Target, bacterial ATP synthase subunit F: MNKIYLIGDMHTVSAFRLAGVAGVVSDKTGVADCLEDVIAKGDAGIVAITSELAREIQEKITAMALSGALPVIVEIPGIDDAEGFGMSALGYVSEALGIAL

Starting antibody Fv, with heavy chain (HC) and light chain (LC) each numbered sequentially: VH: QVQLKQSDAELVKPGASVKISCKASGYTFTKGYIHWVKQKPEQGLDWIGYIDAEDGTAKYNEKFKDKVTLTADKSSSTASMHLNSLTSEDSAVYFCKRGSSEKDYWGQGTTLTVSS VL: DILMTQSHKFMSTSVGDRVSITCKASQDVSSYLAWYQQKPGRSPKVLIYSAILRRTGVPDRFTGSGSGTDFTLTISNVQSEDLTDYFCQQTKDLPYTFGVGTKLELK

This is the structural model for those sequences.
């Protein structure tokens, strides 16, 4: 029930994997189904989703937030968005995990 | 097992309208999107649009927005594509599919032939 | 619209060979690129998604590479069942356009 899942693009998921955190790779065509799969596992406390993918399913995310149901959905920046600030992969992962709480 | 079962082939006259259906089974229909793709042998594949099966919101390739209307019926777990004002250019195989990469499931295709 | 160009409509090869099929996007699509295989009379099926990830059940001989605008599907040790059609698709921005396809045929 307290697991953290990440859904993101390949580059973001790869950065998390280098830091020992697993994620699910998706794109805009598949992110709704990916979220459904993660919820169906039944042990998610938090699902972090990169901003670009989250926007594709924004209404679904908003509805879940209003319901108060688990998992809590948290939007994080993708690594490609963050690299413009000179961050290392580990620095990015640390900041993104801080956002997810 | 996930299955998308499409309606049978259609032979229609120019100017008519047609509905192609896509019935989903083996998963929760309202939790995902249904995408539609057109295939002509010499022109390859065209992405038509998708529909959110939960709320019926659709997005269209601008190329098809005046030709196609997408709908979804939760009670029958069926997505449908309505094509209007048919011409020979609409003759093609039409597929429905889910949009997930690991969940890439396609219907069997529906052949539409528009013949004068 | 993002144009996806597969420069060779037809490619000839032999069983056991290594062949590379290319796809070029008209603008940056990052890693949002999928490769599909389609056999005659059948629906397409995804082989590679996110440019480099092999779908579960796809043989190791299929490898995706590239990012941004230039992408390659490589088939090592070509088998007779691989002599069919291959399409790329970008899923970065609407509309999610496909390449026109490459038919792999026996030399």
């Amino acid at each position: 029930m307290n697991k953290i899942y990440l859904i993101g693009d390949m580059h973001t998921v790869s950065a998390f994997r280098l830091a020992g955190v697993a994620g699910v790779v998706s794109d805009k065509t598949g992110v709704a189904d990916c979220l459904e799969d993660v919820i169906a596992k039944g042990d998610a406390g938090i699902v972090a989703i990169t901003s670009e993918l989250a926007r594709e399913i924004q209404e679904k995310i908003t509805a879940m937030a209003l319901s108060g149901a688990l998992p809590v959905i948290v939007e994080i920046p993708g690594i490609d968005d963050a690299e413009g600030f000179g961050m290392s992969a580990l620095g990015y992962v640390s900041e993104a995990l801080g956002i997810a709480l | 097992q996930v299955q998308l079962k499409q309606s049978d082939a259609e032979l229609v006259k120019p100017g008519a309208s047609v509905k192609i259906s896509c019935k989903a089974s083996g998963y929760t229909f309202t939790k995902g999107y249904i995408h539609w793709v057109k295939q002509k042998p010499e022109q390859g594949l065209d992405w038509i649009g998708y529909i959110d099966a939960e709320d019926g919101t659709a997005k269209y390739n601008e190329k098809f927005k005046d030709k196609v209307t997408l709908t979804a019926d939760k009670s029958s777990s069926t997505a449908s594509m309505h094509l209007n004002s048919l011409t020979s250019e609409d003759s093609a195989v039409y597929f429905c599919k889910r949009g997930s990469s690991e969940k890439d499931y396609w219907g069997q295709g529906t052949t539409l032939t528009v013949s004068s | 619209d993002i144009l996806m160009t597969q420069s060779h409509k037809f490619m000839s090869t032999s069983v056991g060979d290594r062949v590379s099929i290319t796809c070029k996007a008209s603008q940056d699509v990052s890693s949002y690129l999928a490769w599909y295989q389609q056999k005659p009379g059948r629906s397409p099926k995804v082989l590679i998604y996110s440019a480099i990830l092999r779908r579960t059940g796809v043989p190791d001989r299929f490898t995706g590479s590239g990012s941004g605008t230039d992408f390659t599907l490589t088939i090592s040790n070509v088998q007779s069942e691989d002599l069919t059609d291959y399409f790329c698709q970008q899923t970065k921005d609407l509309p999610y356009t496909f390449g026109v396809g490459t038919k792999l045929e026996l030399k």

Every structure and every effect on binding described here came from computation, with a calculated interface score standing in for experiment.

## Mutant 1

HC Ser100→Tyr + LC Tyr49→Leu was far inferior to the starting design by the score, and no reliable binding pose emerged. HC Ser100, in CDR-H3, had packed against target Asp33, whereas the framework residue LC Tyr49 only grazed target Val25. A bulky ring may not have fitted where serine sat, but the two effects could not be separated. The starting sequence remained the working design.

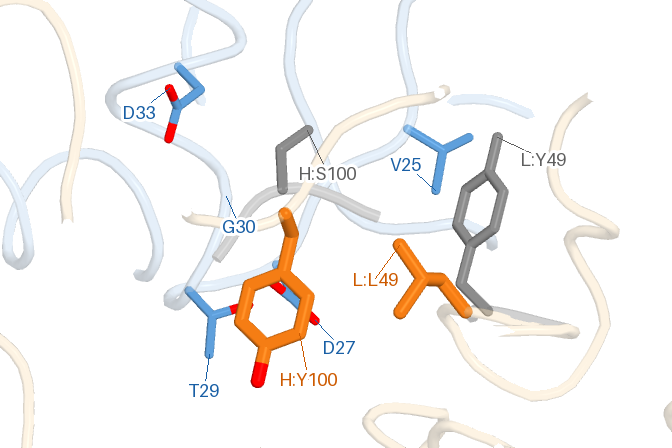
HC Ser100→Tyr + LC Tyr49→Leu, overlaid on the earlier pose near target Val25 and Asp33, with old side chains gray, new ones orange and target residues blue. Here and below, any dashes link polar atoms that lie close in one sampled model; only those that persist from model to model count as bonds in the text.

## Mutant 2

LC Lys92→Asp left predicted binding essentially unchanged. This CDR-L3 position kept its backbone hydrogen bond to target Lys28, an interaction that needs no particular side chain. However, a salt bridge to target Glu52 became a close approach of like charges, and neighboring LC Asp93 lost its bridge to target Lys28. These ion pairs apparently counted for little, perhaps because water screened them. The substitution was not kept.

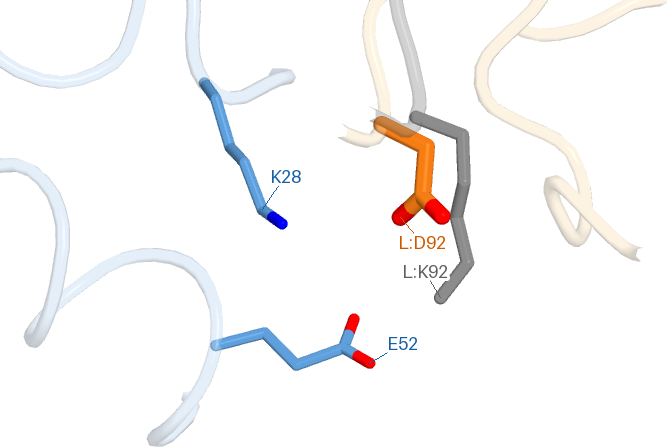
LC Lys92→Asp beside target Lys28 and Glu52.

## Mutant 3

LC Ser30→Thr + LC Thr91→Glu was predicted to impair binding severely, leaving the pose undefined. LC Ser30, in CDR-L1, had hardly touched target Asp80. LC Thr91, in CDR-L3, had hydrogen-bonded to target Asp27 and packed against both it and Thr29. Glutamate would replace a hydrogen-bond donor with a negative charge beside an aspartate, a plausible liability, although position 30 could also have contributed.

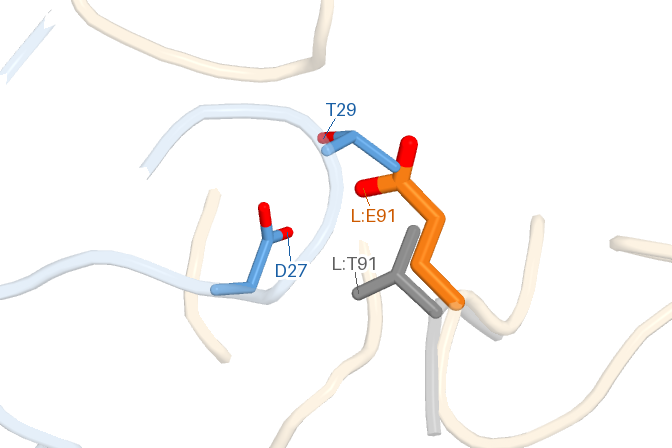
LC Thr91→Glu, overlaid on the earlier pose near target Asp27 and Thr29.

## Mutant 4

LC Ser30→Val, on its own, proved far inferior by the score and could not be placed on the target with confidence. The serine's faint contact with target Asp80 did not explain so large a loss. Valine, like the threonine in mutant 3, branches at its β-carbon, so CDR-L1 may have accommodated that shape poorly here.

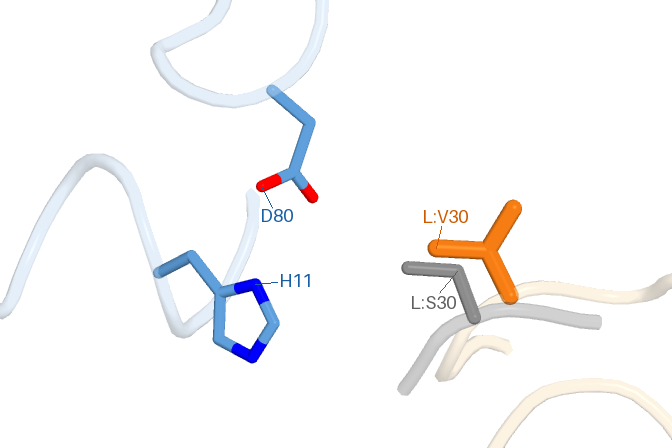
LC Ser30→Val near target His11 and Asp80.

## Mutant 5

With HC Tyr33→Phe + LC Tyr96→Arg, predicted binding was greatly impaired and the pose became uncertain. HC Tyr33, in CDR-H1, had rested on target Ala32 and hydrogen-bonded to the backbone of Glu56; LC Tyr96, in CDR-L3, had packed against target Thr29. One substitution removed a hydroxyl, and the other exchanged a rigid ring for a flexible cation. This mutant alone could not show which mattered.

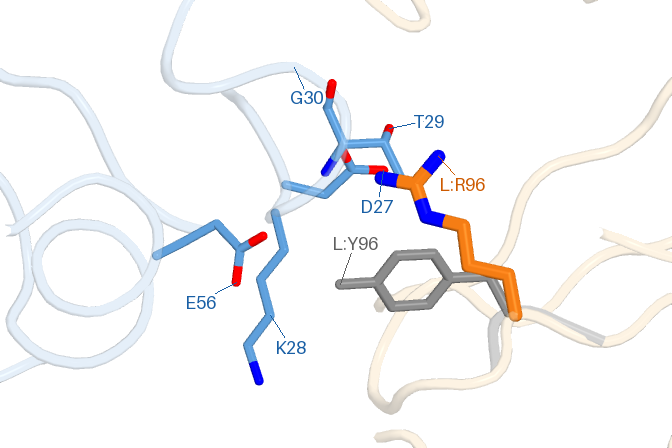
LC Tyr96→Arg, overlaid on the earlier pose near target Lys28, Thr29 and Glu56.

## Mutant 6

HC Asp55→Thr + LC Ser50→Arg scored as far inferior to the working design, with no dependable pose. HC Asp55, in CDR-H2, had made no persistent target contact, and LC Ser50, in CDR-L2, only brushed target Met10 and Val25. A long, charged arginine might have crowded that nonpolar patch, but such sparse contacts left the cause open.

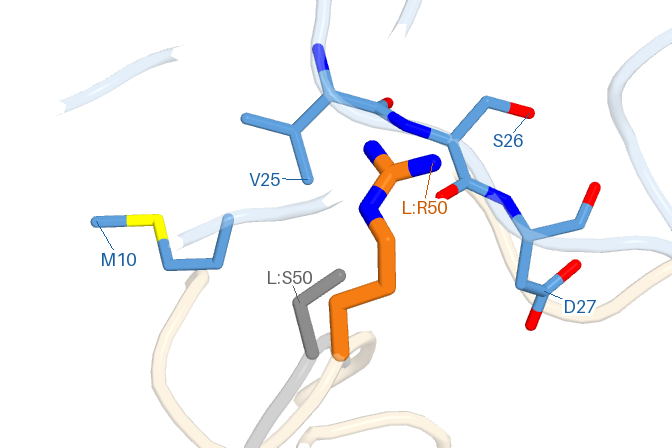
LC Ser50→Arg, overlaid on the earlier pose near target Met10 and Val25.

## Mutant 7

HC Tyr33→Asn + HC Ser100→Asp was predicted to impair binding greatly, and no consistent complex was obtained. Asparagine lacked the broad ring that had covered target Ala32, while aspartate put a negative charge where serine had touched target Asp33. Lost packing, repulsion or both could have been responsible.

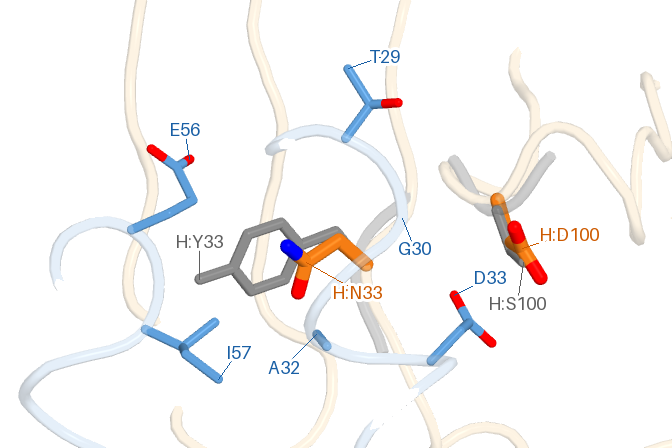
HC Tyr33→Asn + HC Ser100→Asp near target Ala32, Asp33 and Glu56.

## Mutant 8

LC Thr91→Pro was far inferior by the score and yielded no trustworthy pose. Here position 91 was changed alone. Proline has no hydroxyl to donate to target Asp27, and its constrained backbone could have reshaped CDR-L3 against target Thr29. The result suggested that threonine supplied an important hydrogen bond, a suitable loop shape, or both.

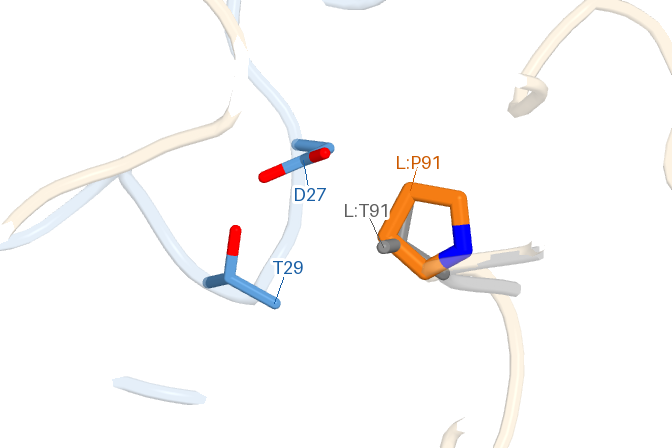
LC Thr91→Pro, overlaid on the earlier pose near target Asp27 and Thr29.

## Mutant 9

For HC Gly32→Tyr + HC Ser100→Gln, the calculation predicted much impaired binding and gave no firm orientation. Both original residues lay against target Asp33, the CDR-H1 glycine only lightly, and both replacements were larger. Crowding was therefore a reasonable inference. Tyrosine, aspartate and glutamine at HC position 100 had all fared badly, though always alongside another substitution.

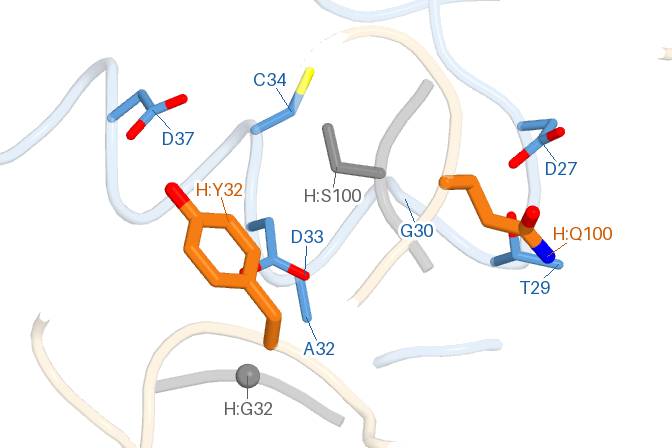
HC Gly32→Tyr + HC Ser100→Gln, overlaid on the earlier pose around target Ala32, Asp33 and Asp37.

## Mutant 10

LC Tyr32→Phe + LC Asp93→Thr came out far inferior by the score, without a settled pose. LC Tyr32, in CDR-L1, had packed against target Asp9, Asp27, Glu52 and Leu53 and hydrogen-bonded to Glu52. Phenylalanine preserved the ring but not the donor, while threonine could not replace the salt bridge from LC Asp93 to target Lys28. Because mutant 2 had lost that bridge without evident cost, the missing hydroxyl was the likelier, though unproven, cause.

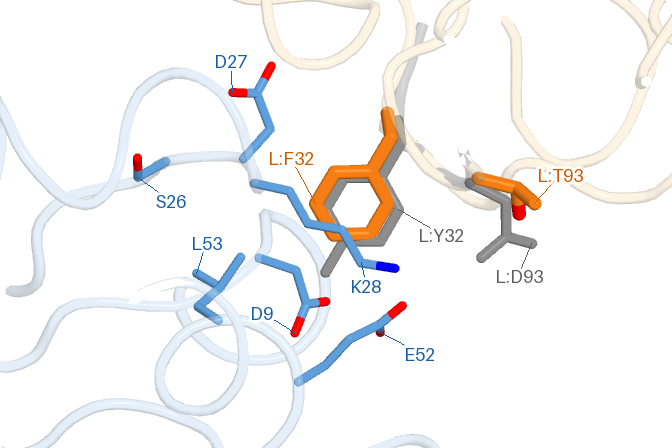
LC Tyr32→Phe + LC Asp93→Thr near target Asp9, Asp27, Lys28 and Glu52.

## Mutant 11

HC Ser101→Tyr was predicted to improve binding. The CDR-H3 serine had scarcely reached target Asp27, whereas tyrosine packed against it and hydrogen-bonded to both Asp27 and Thr29. The backbone of HC Tyr33 also gained a hydrogen bond to target Asp33. Tyrosine probably suited this polar target loop because its ring spanned a gap and carried a hydroxyl to partners beyond serine's reach. This mutant became the working design.

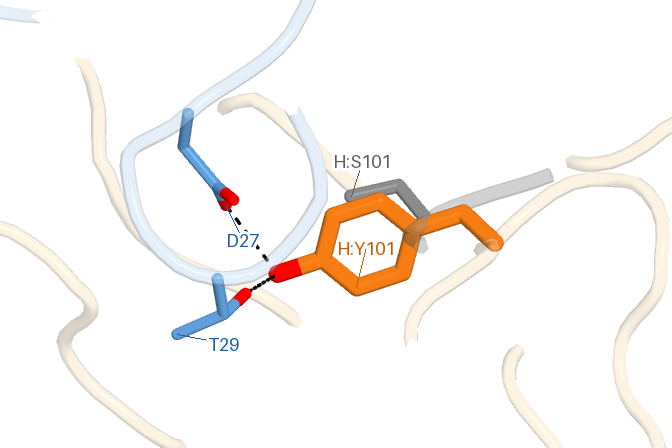
HC Ser101→Tyr beside target Asp27 and Thr29.

## Mutant 12

HC Gly32→Ala was about level with the new working design by the score. Glycine had grazed target Asp33 and Glu36; alanine grazed only Asp33, while the backbone of HC Gly99 gained a hydrogen bond to that residue. There seemed to be room for a methyl group, but it brought no clear benefit and was not adopted at this step.

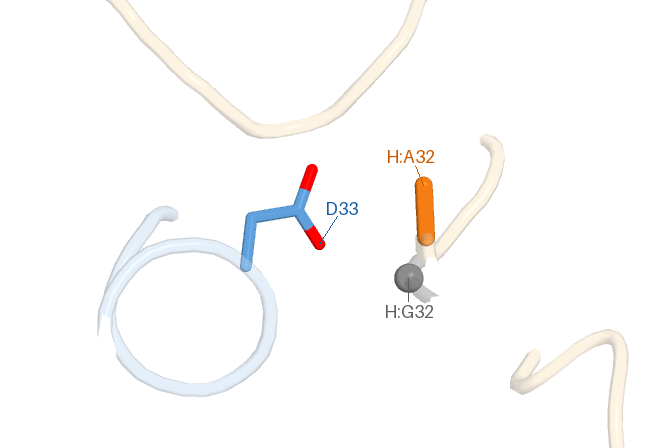
HC Gly32→Ala beside target Asp33.

## Mutant 13

HC Lys59→Arg + HC Tyr101→Ser was predicted to impair binding sharply. In CDR-H2, arginine maintained the lysine's salt bridge to target Glu56. The return to serine, however, removed the hydrogen bonds to target Asp27 and Thr29 and left only a glancing contact with Asp27; LC Tyr96 also stopped packing against target Lys28. This supported the value of HC Tyr101, which was retained, without excluding an added cost from arginine.

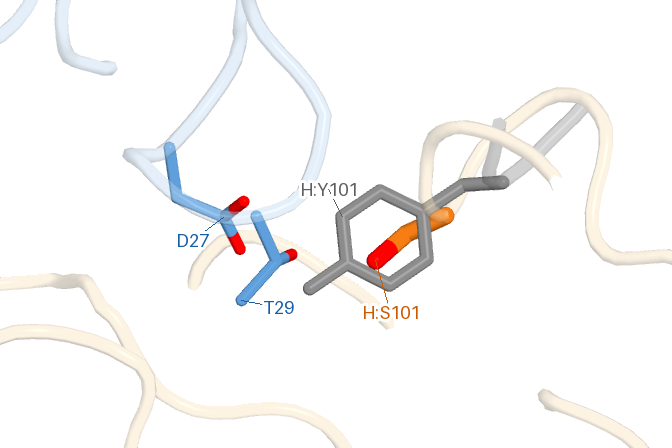
HC Tyr101→Ser beside target Asp27 and Thr29.

## Mutant 14

HC Tyr50→Glu + LC Tyr32→Arg was far inferior by the score, and its placement was unreliable. HC Tyr50, in CDR-H2, had hydrogen-bonded to target Glu56, which glutamate would tend to repel. Arginine might have complemented target Asp9, Asp27 and Glu52 in charge, but may not have reproduced the packing and hydroxyl geometry of LC Tyr32. Neither effect was isolated.

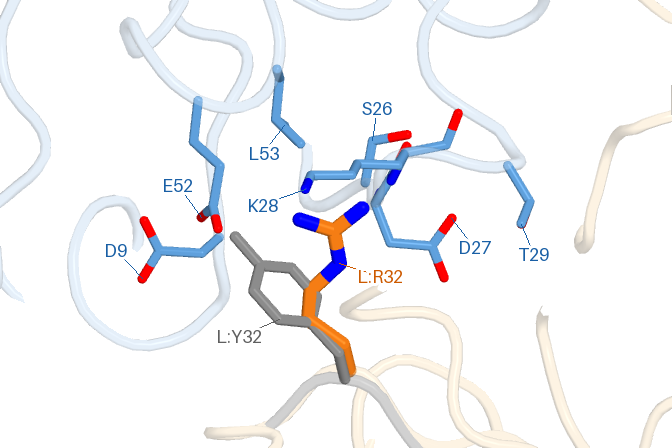
LC Tyr32→Arg, overlaid on the earlier pose near target Asp9, Asp27 and Glu52.

## Mutant 15

LC Ser50→Met + LC Thr91→Val greatly impaired predicted binding, with no convincing pose. Valine nearly matches threonine in shape but cannot hydrogen-bond to target Asp27, a bond that glutamate and proline would also have forfeited. Methionine, like arginine before it, added bulk where LC Ser50 had lightly touched the target, here at Met10, Val25 and Ser26. Either change could have accounted for the loss.

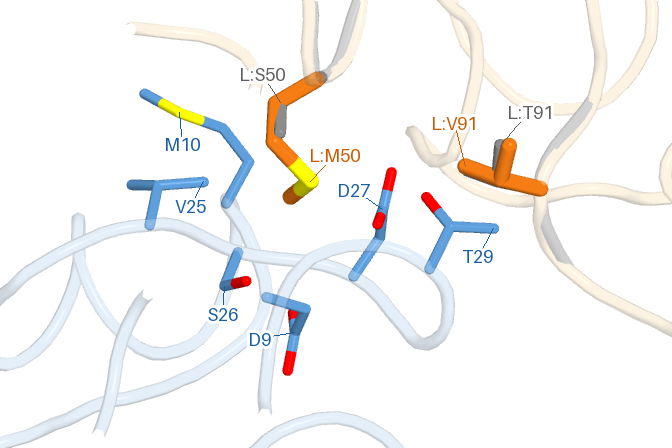
LC Ser50→Met + LC Thr91→Val, overlaid on the earlier pose near target Met10, Val25, Asp27 and Thr29.

## Mutant 16

By the score, LC Leu53→His + LC Tyr96→Arg was far inferior, and the pose was again unresolved. LC Leu53, in CDR-L2, had covered target Met10 and Val25, a nonpolar surface probably less suited to histidine. In this working design, LC Tyr96 packed against target Lys28 and Thr29 and hydrogen-bonded to Glu56. Arginine would have removed the ring and brought a positive charge near Lys28. Its presence in mutant 5 as well made it a suspect.

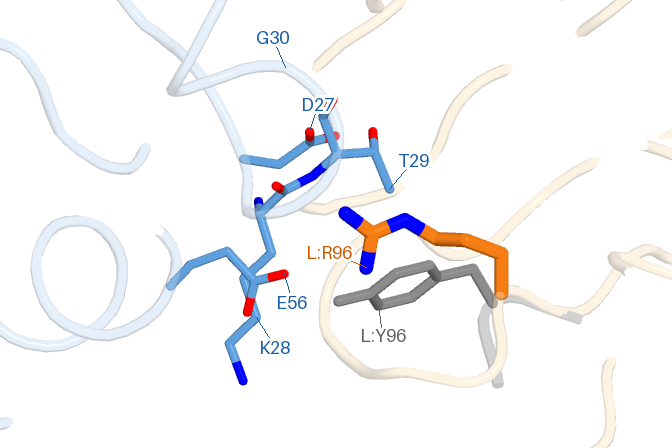
LC Tyr96→Arg, overlaid on the earlier pose near target Lys28, Thr29 and Glu56.

## Mutant 17

HC Tyr33→Phe + LC Ser31→Thr was superior by the score, and both substitutions entered the working design. Phenylalanine preserved the packing on target Ala32 and Ile57 and the backbone hydrogen bond to Asp33. The tyrosine had already lost its bond to the target Glu56 backbone, so its hydroxyl appeared dispensable. In CDR-L1, threonine packed against target Met10 and His11, where serine had only skimmed Met10. The extra methyl group offered a plausible source of the gain, although it was not tested alone. Tolerance of phenylalanine also pointed toward LC Arg96 as the problem in mutant 5, albeit in a different background.

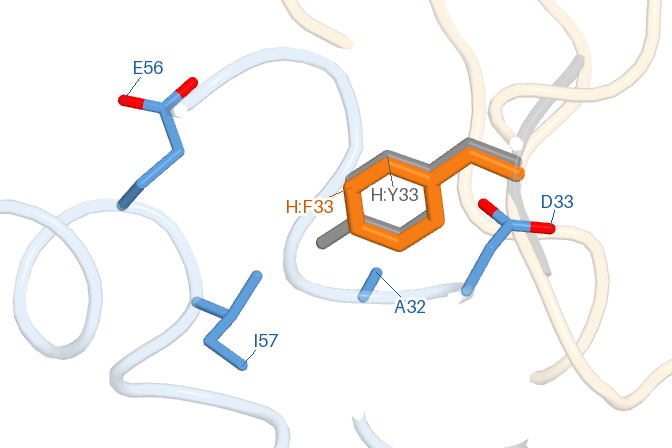
HC Tyr33→Phe near target Ala32, Asp33, Glu56 and Ile57.

## Mutant 18

HC Gly32→Ala + LC Leu94→Asp was predicted to improve binding and was carried forward. Alanine again just touched target Asp33, and neither leucine nor aspartate at the CDR-L3 position made a lasting target contact. Elsewhere, HC Arg98 regained its salt bridge to target Asp33 and HC Lys59 packed against target Glu56, although HC Asp55 came near the like-charged target Glu59. The benefit thus seemed indirect. Alanine had been neutral in mutant 12, hinting at a role for LC Asp94, but the background had since changed.

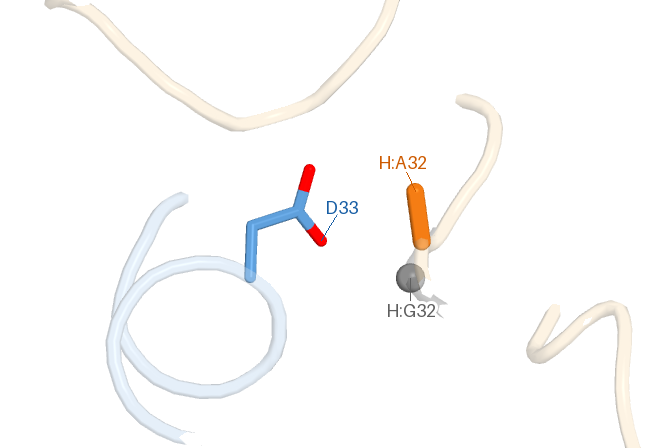
HC Gly32→Ala next to target Asp33.

## The resulting design

Mutant 18 was the best design overall, far superior to the start by the score and with a confidently modelled interface. It carried HC Gly32→Ala + HC Tyr33→Phe + HC Ser101→Tyr + LC Ser31→Thr + LC Leu94→Asp.

Final sequence: VH: QVQLKQSDAELVKPGASVKISCKASGYTFTKAFIHWVKQKPEQGLDWIGYIDAEDGTAKYNEKFKDKVTLTADKSSSTASMHLNSLTSEDSAVYFCKRGSYEKDYWGQGTTLTVSS VL: DILMTQSHKFMSTSVGDRVSITCKASQDVSTYLAWYQQKPGRSPKVLIYSAILRRTGVPDRFTGSGSGTDFTLTISNVQSEDLTDYFCQQTKDDPYTFGVGTKLELK

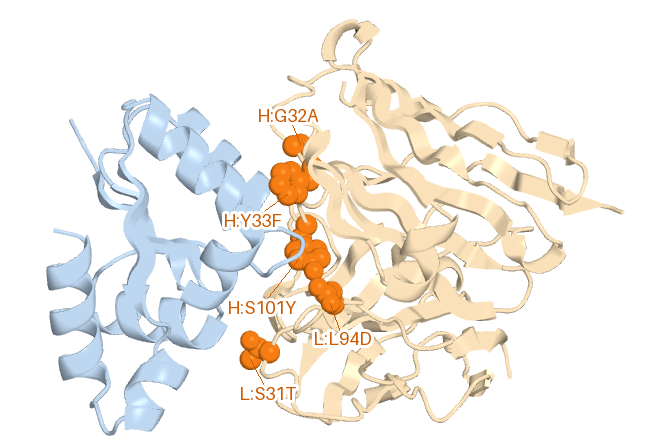
The final complex, with the target pale blue, the antibody pale orange and side chains that differ from the start as orange spheres.

## What the target wants

The predictions favored hydroxyl-bearing side chains around the target's Asp27–Thr29 loop. HC Tyr101 and LC Thr91 had the most direct support, supplemented by LC Tyr32 bonding to target Glu52, and LC Tyr96 and HC Tyr50 bonding to target Glu56. The favored design met nonpolar patches with close packing: an aromatic ring at HC 33 for target Ala32 and Ile57, and LC Thr31, Ile52 and Leu53 around target Met10. HC Arg98, Lys103 and Lys59 supplied positive partners for target Asp33, Asp37 and Glu56, respectively, though their individual worth was not established; the charge at LC 92 mattered little.

The predictions argued against valine at LC 30 and proline at LC 91. Less certainly, since the evidence came from paired substitutions, they disfavored bulk at HC 32, HC 100 and LC 50, loss of the hydroxyl at LC 32 or LC 91, arginine at LC 96, and new acidic side chains facing target Asp27, Asp33 or Glu56.